The binder covers a surface of strands, loops and adjoining helix on a CBS domain-containing protein from Sulfolobaceae. It is a nanobody, numbered sequentially along the chain shown. All structures are predicted, and each outcome reflects a computed assessment of the interface rather than a measurement.

Target sequence: MKLKDVFNNTRPIRIARHTSLSEALERMDKQGVKFALIVDDSKGEEIIGIVTRSIILSSLGKGISQNEPVSKVMIKNVITINGEEDLIDTFMFMMKNNITHLLAINENGKIIGVVTLRDVLSAINKECERDID

Starting nanobody: QVQLQESGGGLVQAGGSLRLSCAKSGRTFQPLAMGWFRQAPGKEREFVAAINLIDGRTNYADSVKGRFTILRDKGMNTAYLQMNSLEPEDTAVYYCAASNSLRLTAKKFQFWGQGTQVTVSS

Predicted starting complex, target first:
Amino acid sequence: MKLKDVFNNTRPIRIARHTSLSEALERMDKQGVKFALIVDDSKGEEIIGIVTRSIILSSLGKGISQNEPVSKVMIKNVITINGEEDLIDTFMFMMKNNITHLLAINENGKIIGVVTLRDVLSAINKECERDID
Amino acid sequence: QVQLQESGGGLVQAGGSLRLSCAKSGRTFQPLAMGWFRQAPGKEREFVAAINLIDGRTNYADSVKGRFTILRDKGMNTAYLQMNSLEPEDTAVYYCAASNSLRLTAKKFQFWGQGTQVTVSS
């Protein structure tokens, strides 16, 4: 099973860096997505980071104001990985290096998804359950 | 998109040293590995060295082991190739490359620089 196979139902949305935490969360919920690409409005399309729904919720739970910009809590310098990589190999790599988020790209360098350690583990567990049946 | 820019090439006498630099532009994408390849006139491009940007593991072609050292800065935006004990056979265009593959081998490099000329005179 390849890393890209985990993304068949995910589509990133793009959110401007100055967008508030509350608005970003609302837009993600409206679009039914778990992660967003944060972009630099001045250059239009430059991706400067990522957020997940969990990152925003955790930040709010720690007392960060919902009016703060999403860029305050985003993950920067996200490690990229080829979507053709093996799912188990990816899990072991993330565990060994204490990596919780990866940015999956295709052969052309285009973003195909954001991968969390939880997502990879969930996909592995689903394969295990199918094998038992 | 990742863009790579090499610098530090030039003319050096046999036995001398050069340090090549490769700067990665773009702040969003952190590749898994950076490496160096070289191509002499009339020959195929060959692997020289690579470094995993996450754990620091390195890989070298047999022809350069002990003479060349690949390094990274802490920001992981720059890779260096320290070339010592240079020989005329090291004369080539040197290319920086980046990879998003978990395996640190001569394959699977997706992004390439423009190249910098290294000339070693005898």

The first mutant combines R27H and L32K in CDR1. R27 grazes target E46 and N77, while L32 rests against target I79 and F93. The swaps are predicted to compromise affinity severely. No reliable pose emerges, plausibly because lysine brings a charge into a hydrophobic patch, although R27H may contribute.

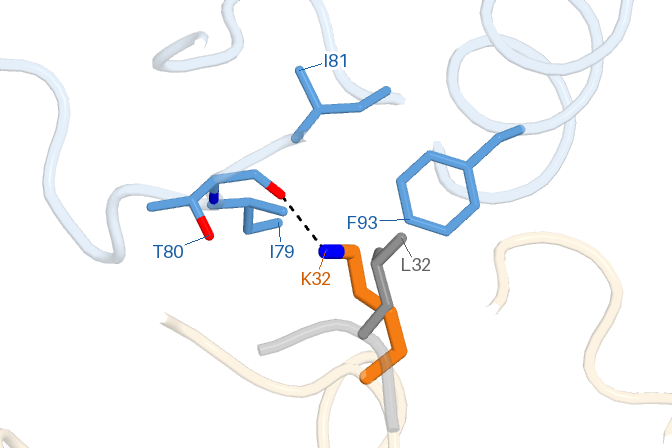
L32K near target I79, I81 and F93, with the old side chain gray, the new one orange and target residues blue. Here and below, any dashes link polar atoms that lie close in one sampled model; the text goes by what most predictions agree on, which may be fewer bonds.

R57E alters a CDR2 residue with no lasting contact, and L102E replaces a CDR3 leucine lying against target I81, E85, D89 and F93. Carrying both, the nanobody is expected to bind far more weakly than the starting design. Its placement becomes uncertain. Glutamate at 102 would likely repel the two acids and cover the hydrophobic pair poorly.

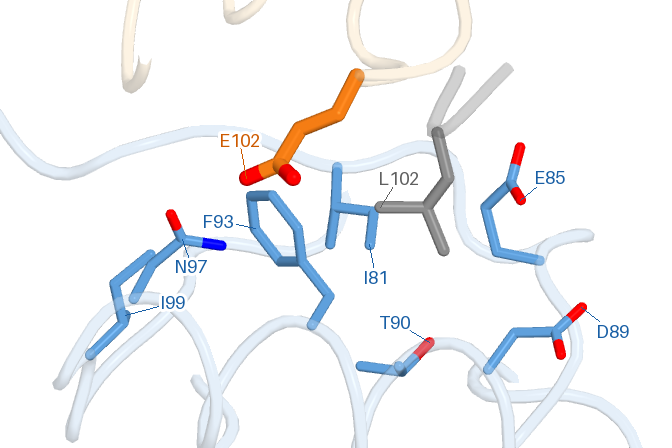
L102E laid onto the earlier pose, with target I81, E85, D89 and F93.

L32I reshapes the side chain beside target I79 and F93, and R57K replaces the unengaged arginine. Predicted affinity comes out ahead, making this the best design so far. I32 keeps target F93 and trades I79 for I81, while K57 sits near the like-charged target K96. A better fit of isoleucine seems the likelier explanation, but neither swap is isolated.

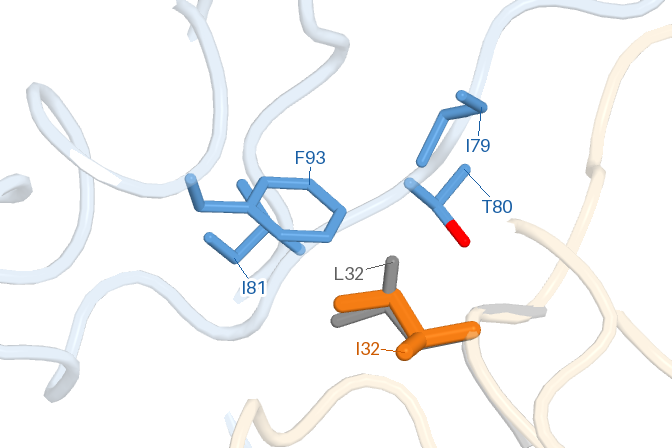
L32I with target I79, I81 and F93.

F29Q replaces a CDR1 ring touching target T80, L103 and I111. N100Q lengthens a CDR3 residue that hydrogen-bonds to target T80 and N82 and contacts I81 and I105. As modelled, this mutant looks like a large step backward. Q29 retains only target T80, and Q100 loses the bond to that residue's backbone, so both changes may hurt.

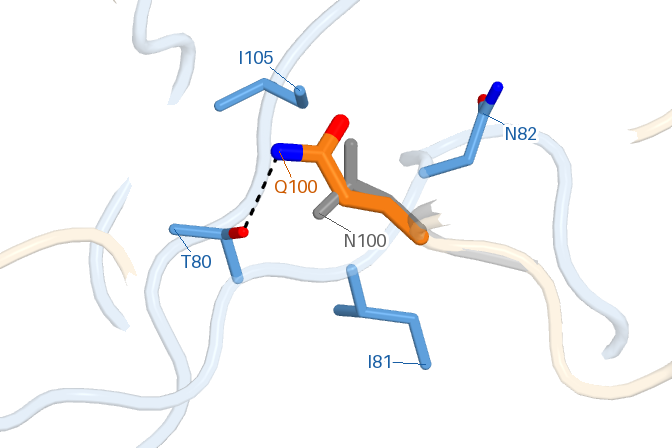
N100Q with target T80, I81, N82 and I105.

I32L restores leucine where isoleucine meets target I81 and F93, and D55L replaces a CDR2 aspartate with no stable partner. The pair lowers computed affinity. L32 returns from target I81 to I79, and L55 only brushes target N97. This fits a preference for isoleucine at 32, though an exposed leucine at 55 could also be costly.

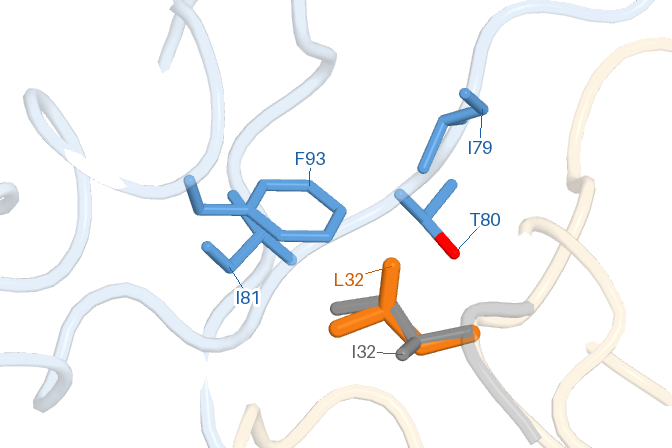
I32L with target I79, I81 and F93.

I54T shrinks a CDR2 residue touching target I79, F93 and N97, while L102Y enlarges the one against target I81, E85, D89 and F93. With these swaps, the nanobody is predicted to bind much more weakly than the best design so far. T54 hydrogen-bonds to target N97 but leaves I79. Y102 bonds to target T90 but gives up its backbone bond to E85. The new polar contacts apparently do not repay those losses.

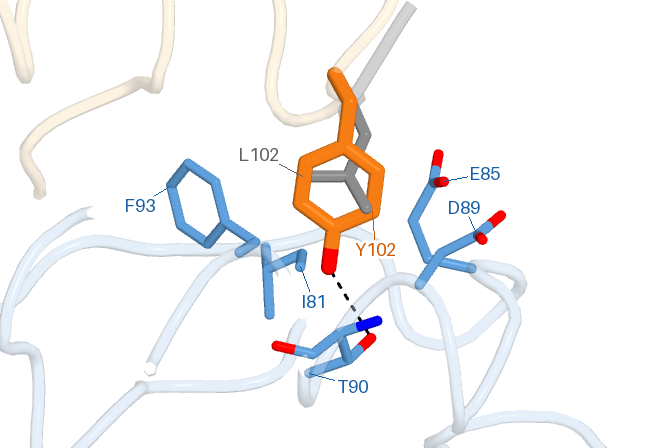
L102Y with target I81, E85, D89, T90 and F93.

D55Q changes the free CDR2 aspartate, while N100D puts a charge on the residue bonded to target T80 and N82. Modelled affinity comes out behind. Q55 skims target N97. D100 gains a bond to target N82 but loses those to T80, perhaps because aspartate lacks asparagine's side-chain hydrogen-bond donor. Binder F29 also slips off target I111.

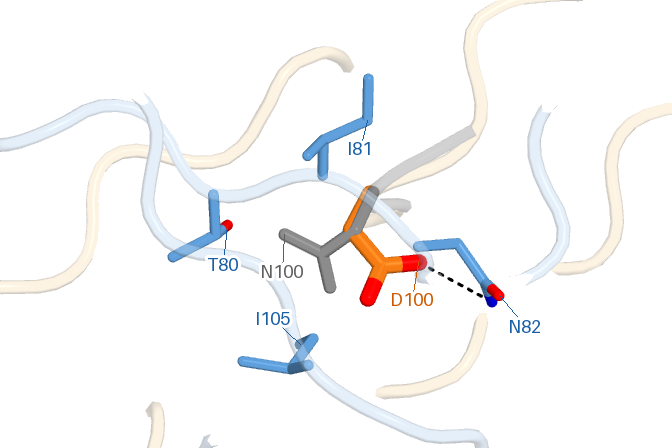
N100D with target T80, N82 and I105.

T28I replaces a CDR1 threonine hydrogen-bonded to the target backbone at I47, I48 and G49, and L102G removes the side chain against target I81, E85, D89 and F93. In the prediction, this mutant looks like a step backward. I28 makes nonpolar contacts without those bonds, and G102 hardly reaches the target. Either loss could outweigh a new salt bridge between binder K108 and target E85.

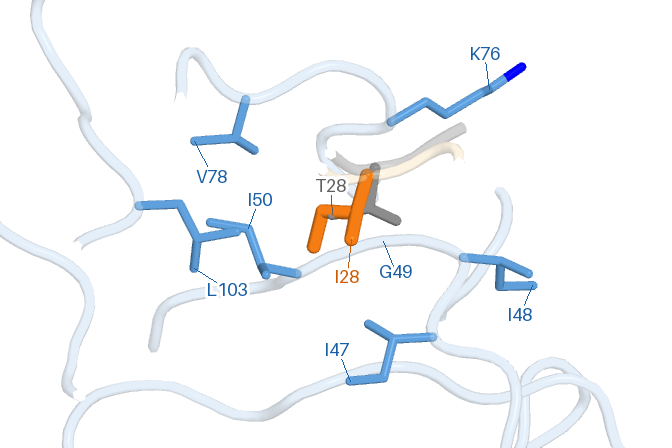
T28I with target I47, I48, G49 and V78.

I54L moves the branch point of the residue beside target I79, F93 and N97, and L102Y again replaces the leucine on target I81, E85, D89 and F93. Together they cut predicted affinity sharply. L54 loses target N97, while Y102 reaches T90 and bonds to E85 through its side chain instead of its backbone. Both tyrosine mutants fare badly, suggesting that the ring is too bulky here, although each also alters position 54.

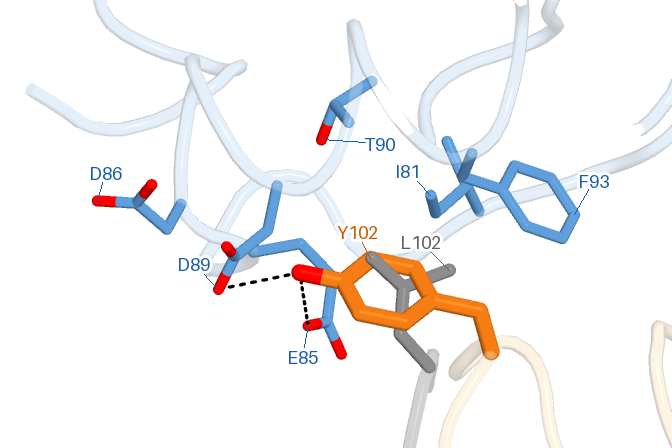
L102Y with target I81, E85, D89, T90 and F93.

F29L trims the side chain contacting target T80, L103 and I111, and S101F replaces a CDR3 serine hydrogen-bonded to target E85. Carrying both, the nanobody is expected to bind more strongly, and it becomes the best design so far. L29 touches only target T80, while F101 lies across N82 and E85. The broader cover from the new ring may outweigh the lost contacts, but the two swaps cannot be separated.

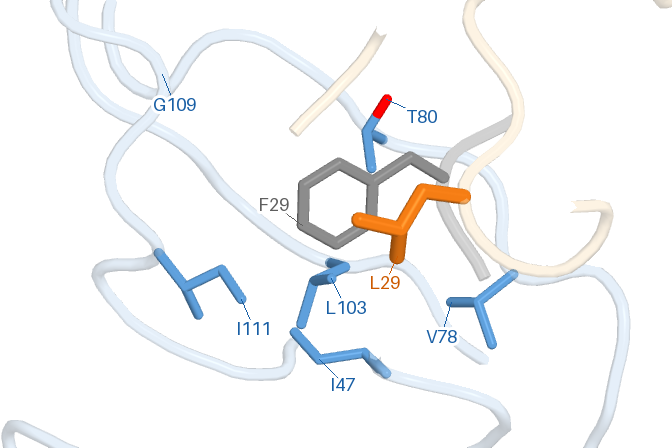
F29L with target T80, L103 and I111.

Q30W and P31T change neighbours in CDR1. Q30 leans on target I79 and pairs its backbone with V78 and T80, while P31 just reaches target T80. Computed affinity falls behind that of the best design so far. W30 keeps the pairing and adds target N77, and T31 remains peripheral. Binder T28 and N100 lose hydrogen bonds to target I48 and T80, respectively, so the altered loop may disturb nearby contacts.

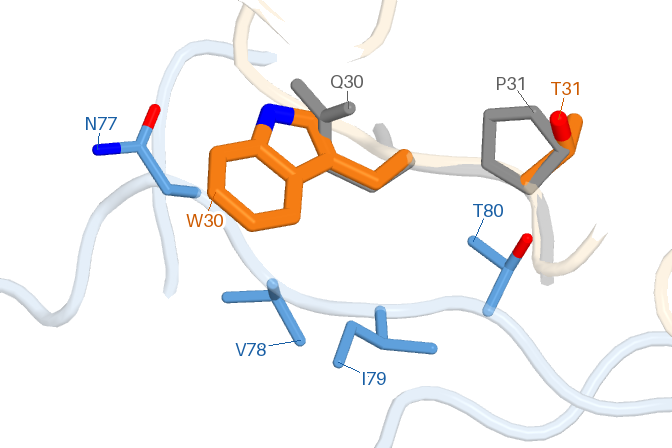
Q30W and P31T with target N77, V78, I79 and T80.

L29F returns a ring to the position touching target T80, and D55Y replaces an aspartate that now grazes target N97. As modelled, the mutant is a setback. F29 adds target I47, L103 and I111, and Y55 meets target F93, K96 and N97, hydrogen-bonding to the last. These richer contacts do not explain the decline.

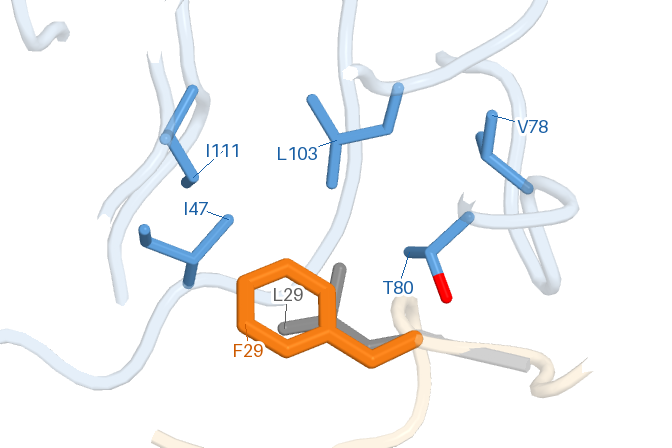
L29F with target I47, T80, L103 and I111.

P31R and D55F replace residues in light contact with target T80 and N97, respectively. The swaps are predicted to reduce affinity greatly. R31 only skims target T80 and I105. F55 settles against target F93, K96 and N97, while binder I54 loses its contact with N97. A ring at 55 may crowd its neighbour, though every mutant that removes D55 fares worse, so the aspartate itself may matter. A cost from R31 is also possible.

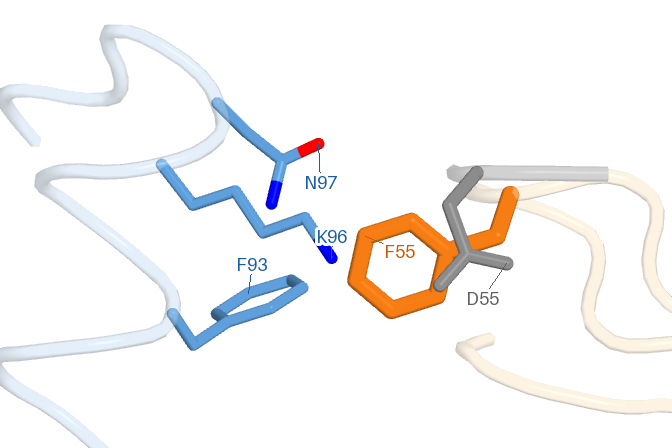
D55F with target F93, K96 and N97.

T28I removes the hydroxyl bonded to the backbone of target I47 and I48, and I54L alters the residue on target I79, F93 and N97. The resulting nanobody is expected to be a weaker binder. I28 spreads over target I47, I48, G49, L103 and I111 without the hydroxyl's bonds, and L54 again misses target N97. Extra nonpolar contact seems a poor substitute for what is lost.

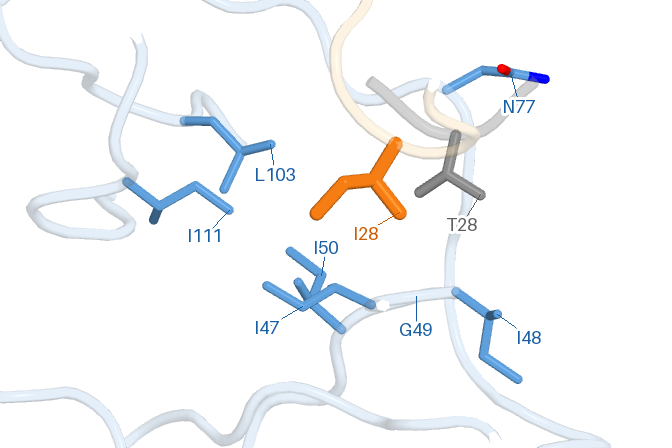
T28I with target I47, I48, G49, L103 and I111.

T28R replaces the same threonine beside target I47 and I48, and R103Y replaces a CDR3 arginine in a salt bridge with target D89. Predicted affinity comes out far behind. The nanobody changes position, placing R28 against target I81, E85 and F93 and leaving Y103 near target I48. A long, charged residue at 28, the missing salt bridge or both may unsettle the original arrangement.

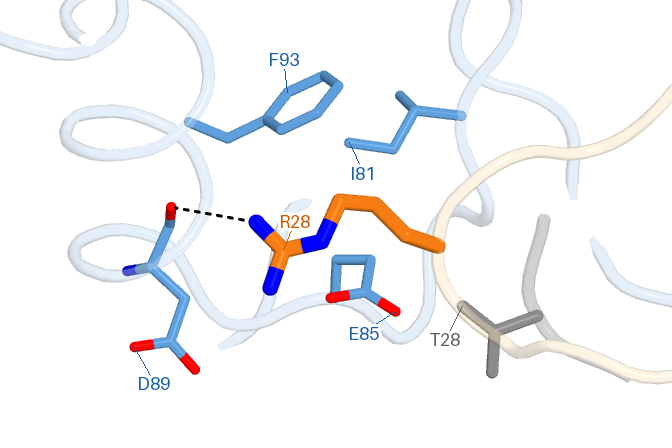
T28R with target I81, E85, D89 and F93, the old binder laid onto the new pose.

G26A and P31V change CDR1 residues that only brush target E46 and T80, respectively. In the prediction this mutant looks like a wash, and it is not carried forward. A26 has no lasting contact and V31 stays at the edge of target T80, consistent with modest changes being tolerated at the rim.

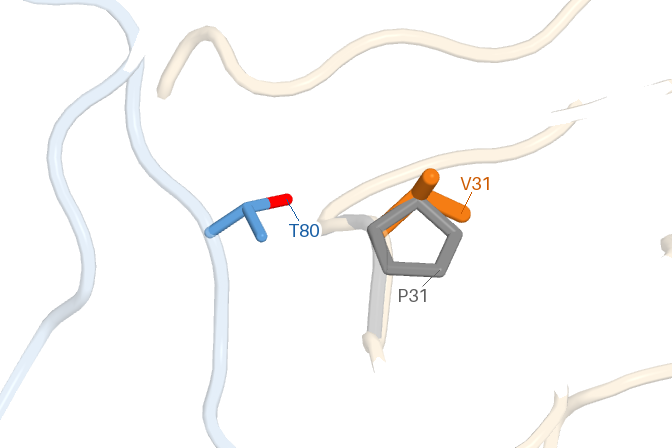
P31V with target T80.

Q30I replaces the glutamine that rests on target I79 and pairs with V78 and T80, while K108H changes a CDR3 lysine with no stable partner. The swaps boost predicted affinity, and both are kept. I30 preserves the backbone bonds and touches target N77 as well as I79, whereas H108 remains unengaged and binder I32 loses target I81. Isoleucine may suit this strand-like pairing, although an indirect effect of H108 cannot be excluded.

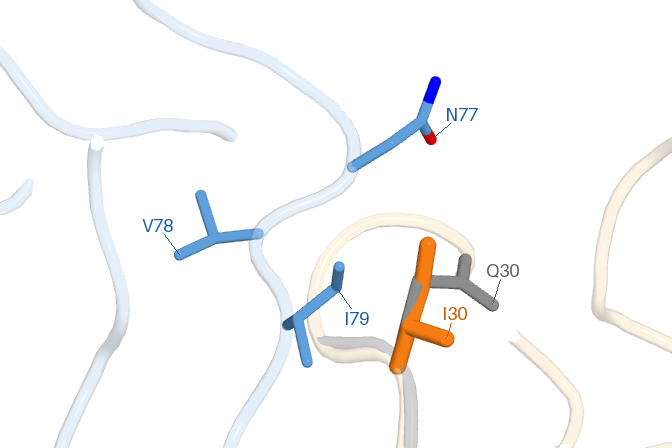
Q30I with target N77, V78 and I79.

The best design overall carries F29L, Q30I, L32I, R57K, S101F and K108H. Its interface is modelled with confidence, and it is predicted to bind far better than the starting nanobody.

Final nanobody: QVQLQESGGGLVQAGGSLRLSCAKSGRTLIPIAMGWFRQAPGKEREFVAAINLIDGKTNYADSVKGRFTILRDKGMNTAYLQMNSLEPEDTAVYYCAASNFLRLTAKHFQFWGQGTQVTVSS

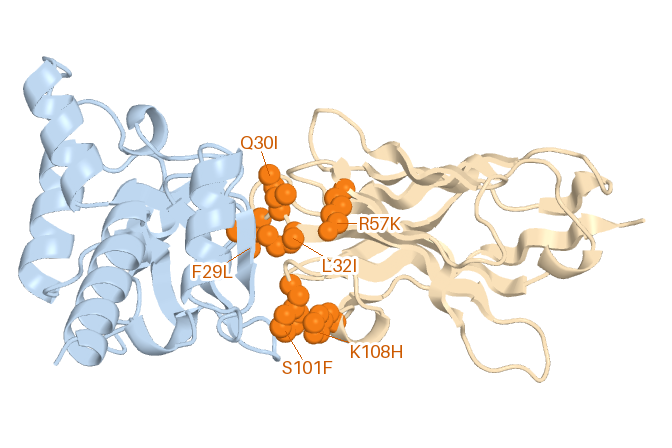
The final complex, with the target pale blue, the binder pale orange and side chains that differ from the start as orange spheres.

For this target, the predictions favor backbone pairing surrounded by well-fitted hydrophobic side chains. Binder positions 28, 30 and 100 pair with the backbone of target V78, T80 and N82, with threonine at 28 and asparagine at 100 adding side-chain hydrogen bonds. Isoleucines at 30, 32 and 54 and leucine at 102 cover the patch formed by target I79, I81 and F93. Leucine at 29 and phenylalanine at 101 are favored as a pair, while 26 and 31 tolerate small nonpolar swaps.

Because every mutant carries two swaps, these single-position preferences remain inferences. The predictions argue against charge at 32 or 102, tyrosine or glycine at 102, glutamine at 29, tryptophan at 30 and arginine at 31. They also disfavor replacing binder T28, I54, D55, N100 or R103, even where the replacement touches more of the target.